# Side-chain substitutions in a nanobody against bacterial acylphosphatase

The target is a bacterial acylphosphatase, a small enzyme that hydrolyses acyl phosphates.

Target sequence: MIRKHVIVQGHVQGVGFRYYTRGKAERWGLTGYVHNLPDGSVEVEIEGEQAAVARMLAWLQTGPSSAVVAQTRVKDVPVTGESRFSVIH

Starting nanobody (VHH) sequence: QVQLVETGGGSVQAGDSLTLSCAASERIDSILSIGWYRQVPGKEREPVAALIIIFDSTNYADSVEGRFTISRDNAKNTMYLRMSSLKPEDTAVYYCAARYRPNRGTPYTYWGQGTQVTVSS

In silico complex, binder last:
């Protein structure tokens, strides 16, 4: 079990990014959250098995077809034992 | 239960400065992120500024960048928004928000009650 904090920059708000991210997390057995930031970027934390986390990190490089991901920033964070994936407003 | 109380709002003229405070009932250094939002009647609440704890960095809406500064004082459990070069379009109710994770369970956001800022031309 590992947990990553991710900032996704680009044209990533108002394009369903948060909801597609939740869909992927649920499908791949990941917990955490997704949240819009003031500058138009998206903040994501994902927790789960290393292979599943790696899969999500790869998907976050592109996001849904309506998004344009310019850059991601990733940092390791402590696991929390969170039981679900939440869209935070 | 975490409670957040905003103070420092008021009426000022364009070009003035104003500092908002947000006092938390629990230690602010255990919070995942903290931020300020504002709302004009009839519109959705919009994010203004955030402290991103894990990156030790600040994040601002384009409309306020360079004019507003978010900060914290962990010893006083208090967050601040220093607003300079205020414009009439900054008129809104300002809310502080803290995103908190309990020892277990789903993270959630606590909101203050809001403080009015009015900027006259």
């Amino acid at each position: 079990m590992i947990r990553k904090h991710v900032i996704v920059q680009g044209h990533v708000q108002g394009v369903g990014f948060r909801y597609y991210t939740r869909g992927k997390a649920e499908r791949w057995g990941l917990t955490g959250y997704v949240h819009n930031l003031p500058d138009g970027s998206v903040e994501v934390e994902i927790e789960g098995e290393q292979a599943a986390v790696a899969r999500m990190l790869a998907w976050l490089q592109t996001g849904p077809s309506s998004a344009v991901v310019a850059q991601t920033r990733v940092k390791d964070v402590p696991v929390t034992g969170e039981s679900r994936f939440s869209v935070i407003h | 239960q975490v409670q957040l109380v905003e103070t420092g709002g008021g009426s000022v003229q364009a070009g003035d400065s104003l500092t908002l405070s947000c006092a938390a009932s629990e230690r602010i250094d255990s919070i995942l992120s903290i931020g300020w939002y504002r709302q004009v009647p009839g519109k959705e609440r919009e994010p203004v500024a955030a402290l991103i704890i894990i990156f030790d960095s600040t994040n601002y809406a384009d409309s306020v960048e360079g004019r507003f500064t978010i900060s914290r004082d962990n010893a006083k459990n208090t967050m601040y928004l220093r607003m300079s070069s205020l414009k009439p379009e900054d008129t809104a109710v300002y809310y502080c928000a803290a995103r908190y994770r309990p020892n277990r369970g789903t993270p959630y956001t606590y909101w203050g009650q809001g403080t009015q800022v009015t900027v006259s031309s």

The site consists of β-strands and adjoining loops, with a mixture of aromatic, aliphatic and charged side chains. All structures and substitution effects described here are computed predictions rather than measurements. Residues are numbered sequentially along each chain, without an antibody numbering scheme.

Each variant is built on and compared with the working design, the best so far. Initially this is the starting nanobody, which has no reliable placement on the target.

## 1. A50Y/R99T

A50Y/R99T would seem to leave predicted affinity lower. It enlarges a CDR2 side chain and removes a positive charge from CDR3. Neither design docks convincingly, so contacts cannot explain the difference, and the starting sequence stays.

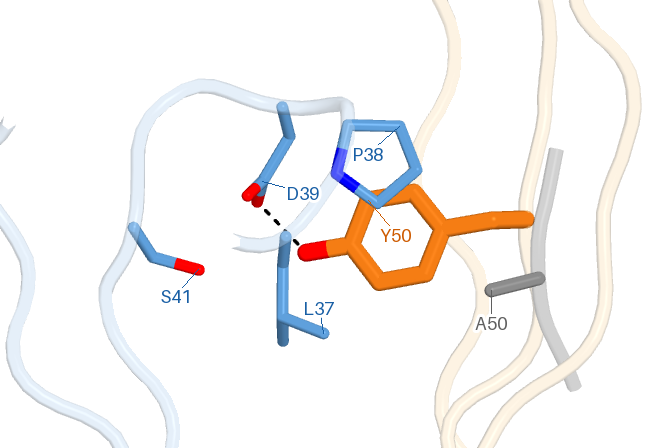
A50Y is shown near target Leu37, Pro38, Asp39 and Ser41, with the old side chain gray, the new one orange and target residues blue. In every panel, a dashed line is a polar contact in that particular model; the description keeps to bonds found in a majority of the models.

## 2. P107H

Adding P107H is expected to make binding weaker. Histidine replaces a conformationally restricted CDR3 proline, but the binder's placement remains too uncertain to suggest a cause. Pro107 is retained.

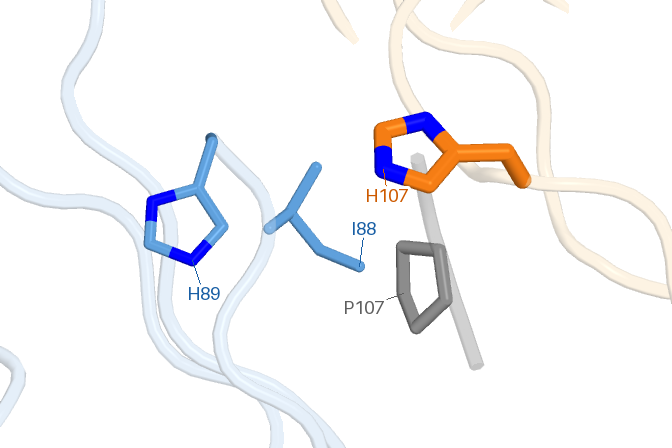
P107H is shown beside target Ile88 and His89, with the old binder laid onto the new pose.

## 3. F55W/T109L

In the modelled complex, F55W/T109L is a strongly affinity-enhancing change. The binder now adopts a defined pose, in which CDR2 Trp55 hydrogen-bonds to target His5 and lies against Ile7, Arg73, Val74 and Lys75. Indole offers a broader surface than phenylalanine and adds a hydrogen-bond donor.

CDR3 Leu109 only grazes target His89, although the pairing prevents crediting either substitution alone. Both enter the working design.

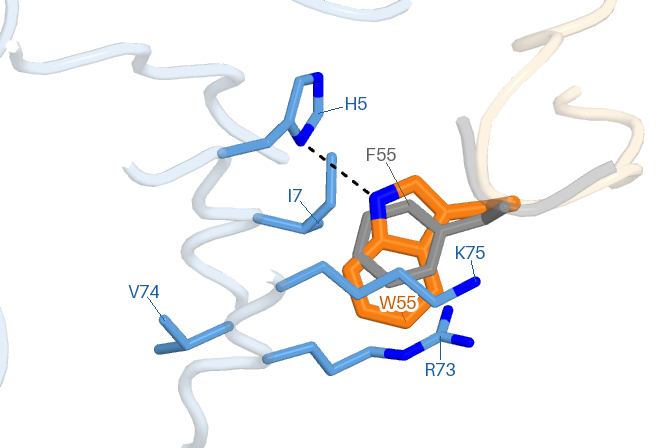
F55W is shown among target His5, Ile7, Arg73, Val74 and Lys75.

## 4. R104Y

R104Y appears to leave computed affinity lower. CDR3 Arg104 skims target Thr80, Gly81 and Glu82, whereas tyrosine brushes only Thr80. Elsewhere, binder Ile54 gains packing with target Val77, but binder Leu32 and Asn59 lose theirs with target Tyr33 and Pro38, respectively. The cost may therefore be indirect, and Arg104 stays.

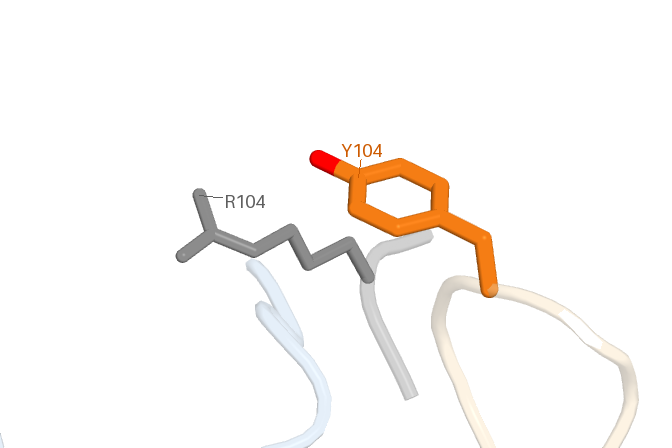
R104Y is shown with the old binder laid onto the new pose and no target residue near enough to draw.

## 5. L32M/R99Y

Introducing L32M/R99Y should make predicted binding much weaker. In the working design, CDR1 Leu32 rests on target Tyr33, while CDR3 Arg99 packs against and hydrogen-bonds to target His35 and forms a salt bridge with Glu43. The variant has no dependable pose and is dropped. Losing the charge pair is a plausible cause, but methionine may contribute.

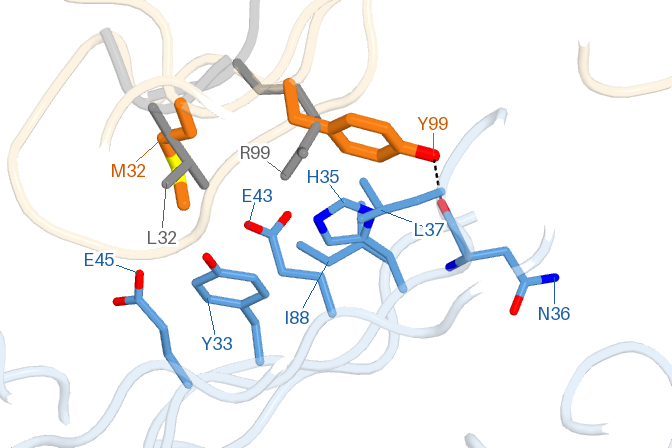
L32M/R99Y is shown with target Tyr33, His35, Glu43, Glu45 and nearby residues.

## 6. W55H

W55H is modelled as a strongly affinity-reducing change. Histidine can still form hydrogen bonds, yet the binder no longer settles on the target. Its smaller, more polar ring probably cannot cover the patch from target Ile7 to Lys75. Trp55 is kept.

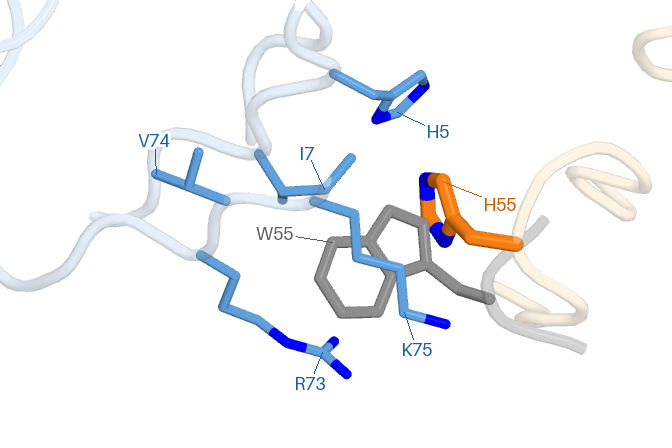
W55H is laid onto the earlier design's pose beside target His5, Ile7, Arg73, Val74 and Lys75.

## 7. R99K

It would seem that R99K leaves predicted affinity higher. Lysine preserves the packing and hydrogen bond with target His35 and the salt bridge with Glu43, and adds packing against Tyr33. Binder Ile54 also gains contact with target Lys75 and Val77, as does binder Leu109 with target His35. A slimmer cation may let the surfaces fit more closely. Lys99 is carried forward.

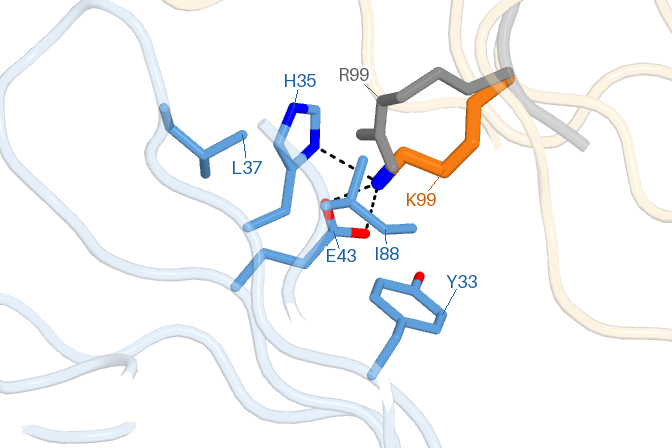
R99K is shown with target Tyr33, His35, Leu37, Glu43 and Ile88.

## 8. L109I

Adding L109I is predicted to weaken binding. Leucine reaches target His35 and Ile88, but isoleucine keeps only Ile88, and binder Lys99 also stops packing against target His35. Branching nearer the backbone seems to suit this space less well, so Leu109 remains.

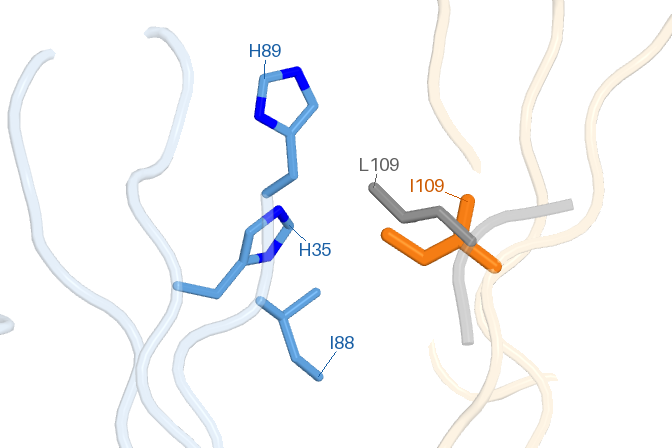
L109I is shown near target His35, Ile88 and His89.

## 9. W55N

In the computed complex, W55N is an affinity-reducing change. Asparagine makes only glancing contact with target His5 and Lys75, giving up the indole's packing and hydrogen bond. Binder Lys99 gains target Ile88, but binder Ile54 loses its packing with target Lys75, and binder Arg101 its salt bridge with target Glu45. The amide is probably too small for this patch, and Trp55 stays.

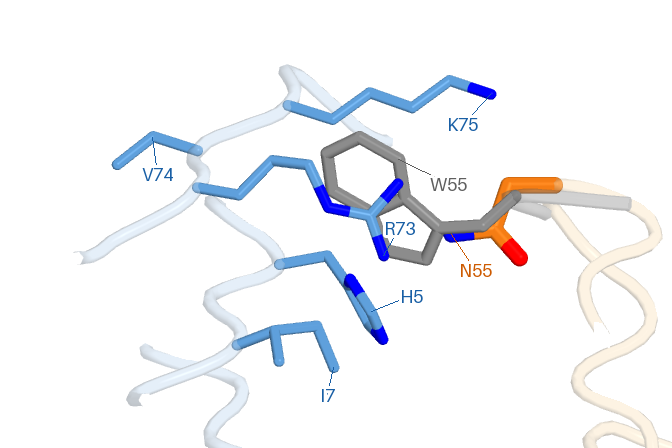
W55N is shown with target His5, Ile7, Arg73, Val74 and Lys75.

## 10. K99A/T106V

K99A/T106V appears to leave modelled affinity far lower. Alanine removes the side chain that engages target Tyr33, His35 and Glu43, while valine lacks the hydroxyl of CDR3 Thr106, which hydrogen-bonds to target Glu82. No reliable pose remains. Either loss could be responsible, and neither substitution is kept.

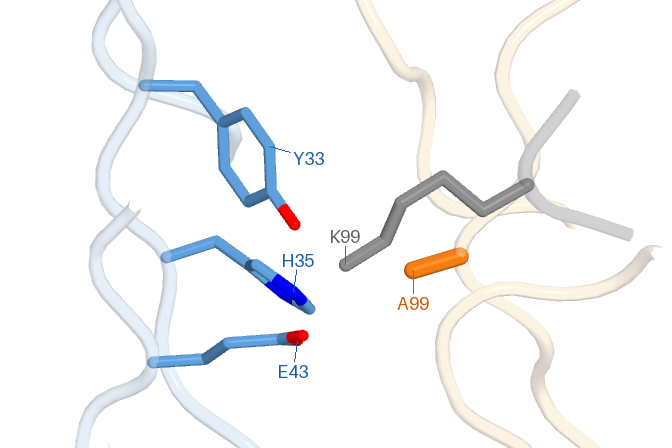
K99A is shown beside target Tyr33, His35 and Glu43.

## 11. I31L/W55Y

Introducing I31L/W55Y is expected to make binding much weaker. Binder position 31 makes no persistent target contact with either side chain. Tyr55 packs against target His5, Ile7, Arg73 and Lys75, but misses Val74 and hydrogen-bonds to the Arg73 backbone instead of His5. This altered fit may explain the decline, although it is not isolated from I31L. The pair is set aside.

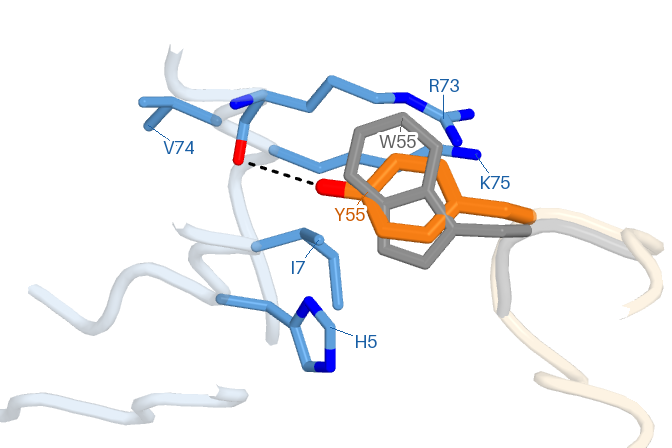
W55Y is shown among target His5, Ile7, Arg73, Val74 and Lys75.

## 12. W55F/K99Y

W55F/K99Y is predicted to be a strongly affinity-reducing change. Phenylalanine cannot donate a side-chain hydrogen bond to target His5, and tyrosine cannot form a salt bridge with target Glu43. The binder's placement becomes uncertain, possibly through both losses, and the working design is unchanged.

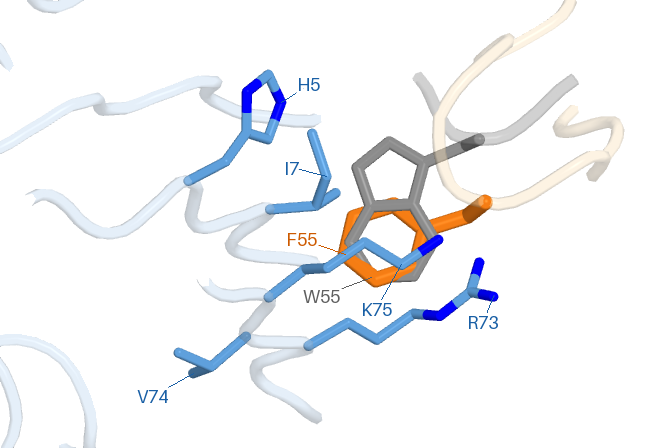
W55F is shown near target His5, Ile7, Arg73, Val74 and Lys75.

## 13. K99Y/T106Y

K99Y/T106Y would seem to leave computed affinity far lower. Tyr99 lies against target Tyr33 and Ile88 but loses lysine's interactions with His35 and Glu43. Tyr106 touches target Glu82 without threonine's hydrogen bond. Binder Ile54 and Leu109 also lose target Val77 and His35, respectively. Aromatic packing apparently compensates poorly for these polar interactions, and the variant is dropped.

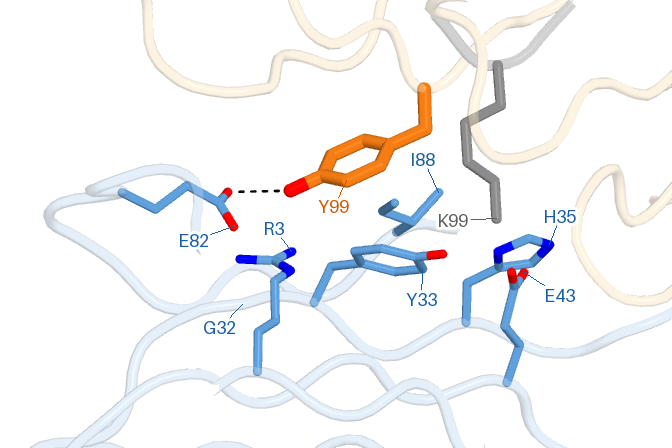
K99Y is shown with target Tyr33, His35, Glu43, Ile88 and nearby residues.

## 14. N59Q

Adding N59Q should make modelled binding much weaker. CDR2 Asn59 sits against target Pro38 and Asp39, hydrogen-bonding to both the backbone and side chain of Asp39. Glutamine touches target Leu37 and Asp39 without those bonds, and binder Ile52 loses target Leu37. The extra methylene probably carries the amide out of position. Asn59 is retained.

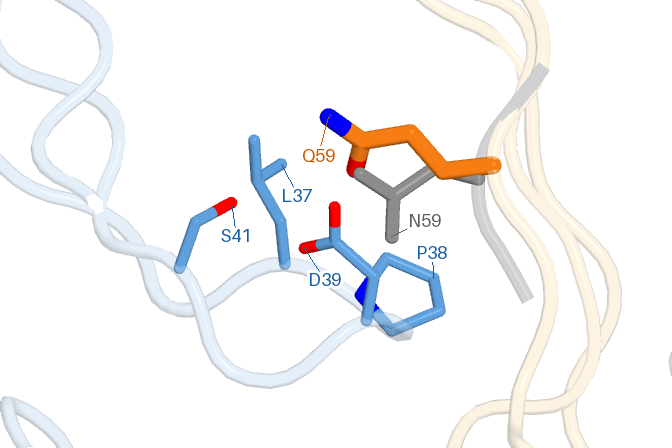
N59Q is shown beside target Leu37, Pro38, Asp39 and Ser41.

## 15. L32I

In the predicted complex, L32I is a strongly affinity-enhancing change. Leu32 has no consistent target contact in the current working design, whereas isoleucine packs against target Tyr33.

CDR3 contacts shift as well: Arg101 meets target Val77, Pro102 meets target Glu82, and Tyr108 hydrogen-bonds to target Arg3. Binder Pro107 and Leu109 give up target Tyr33 and His35, respectively. The β-branched side chain may help seat both loops, and Ile32 joins the working design.

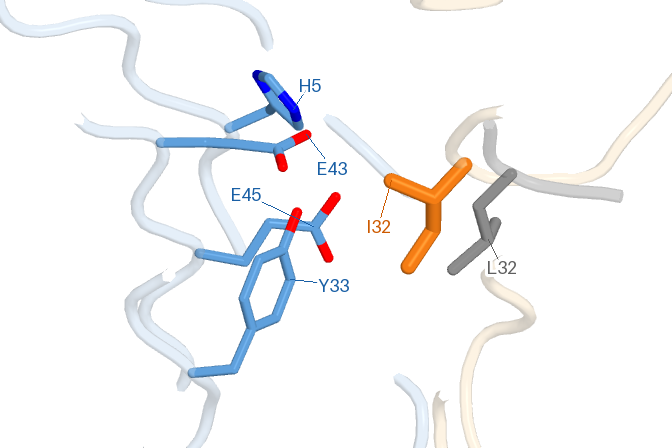
L32I is shown with target His5, Tyr33, Glu43 and Glu45.

## 16. I31L/T58A

It would seem that I31L/T58A leaves predicted affinity higher. Neither CDR1 position 31 nor CDR2 position 58 steadily touches the target before or after. Binder Asn59 gains packing with target Leu37, while binder Pro102 loses target Glu82. These contacts do not clearly explain the gain, and both substitutions are carried forward.

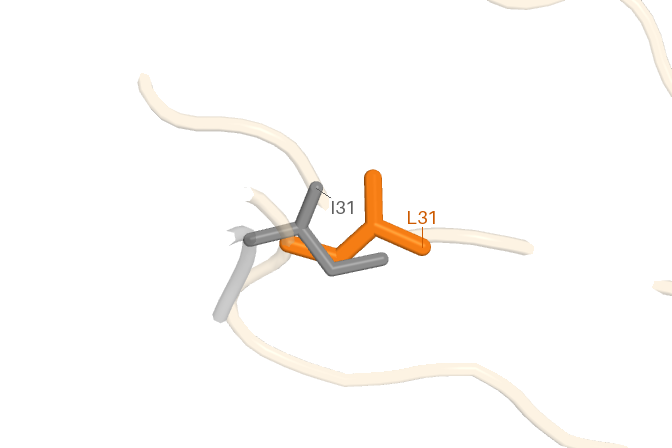
I31L is shown with no target residue close enough to draw.

## 17. Y108N/L109N

Introducing Y108N/L109N is expected to make binding much weaker. CDR3 Tyr108 hydrogen-bonds to target Arg3 and Glu82 and packs against Tyr33, Glu82, Ser86 and Ile88, while binder Leu109 also covers target Ile88. Both asparagines merely skim the surface around Ile88.

Binder Lys99 shifts its packing from target Tyr33 to His35, framework Tyr37 loses its hydrogen bond to target His35, and binder Arg101 loses target Thr80. The short polar side chains probably leave this patch poorly covered, and neither is kept.

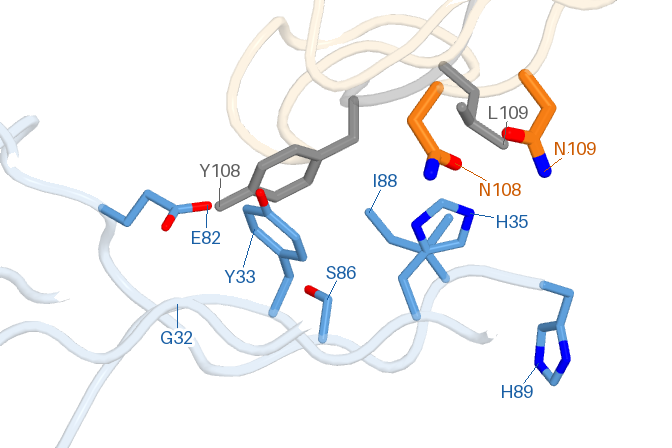
Y108N/L109N is shown with target Tyr33, Glu82, Ser86, Ile88 and nearby residues.

## Final design and target preferences

The best design carries I31L/L32I/F55W/T58A/R99K/T109L. It has a confidently modelled interface and is predicted to bind far better than the starting nanobody.

Final sequence: QVQLVETGGGSVQAGDSLTLSCAASERIDSLISIGWYRQVPGKEREPVAALIIIWDSANYADSVEGRFTISRDNAKNTMYLRMSSLKPEDTAVYYCAAKYRPNRGTPYLYWGQGTQVTVSS

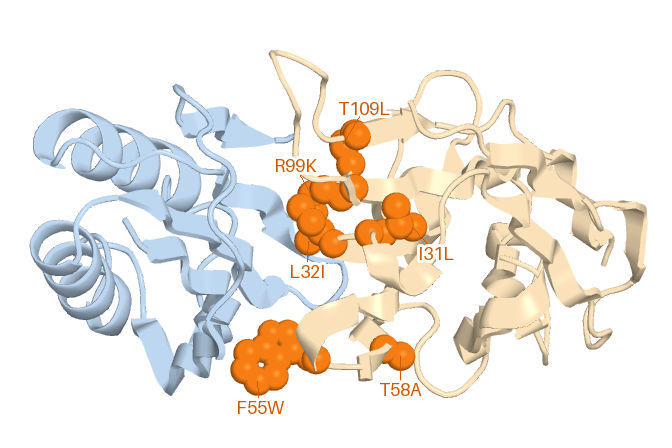
The whole final complex is shown with the target pale blue, the binder pale orange and side chains that differ from the start as orange spheres.

In CDR2, the predictions favor tryptophan at 55, which combines broad packing with a hydrogen bond to target His5, and the short amide of Asn59 against target Asp39. Binder Ile52 and Ile54 add hydrophobic packing, although neither is varied. In CDR1, β-branched Ile32 is favored against target Tyr33.

In CDR3, the predictions favor a cation at 99, preferably lysine, facing target His35 and Glu43. They also favor aromatic Tyr108 together with Leu109 over target Ile88, while binder Arg101 supplies a salt bridge to target Glu45.

The predictions disfavor smaller residues at binder position 55, a longer amide at 59, tyrosine at 104 and isoleucine at 109. On the evidence of paired substitutions only, they also argue against neutral residues at 99 and small polar ones at 108 and 109.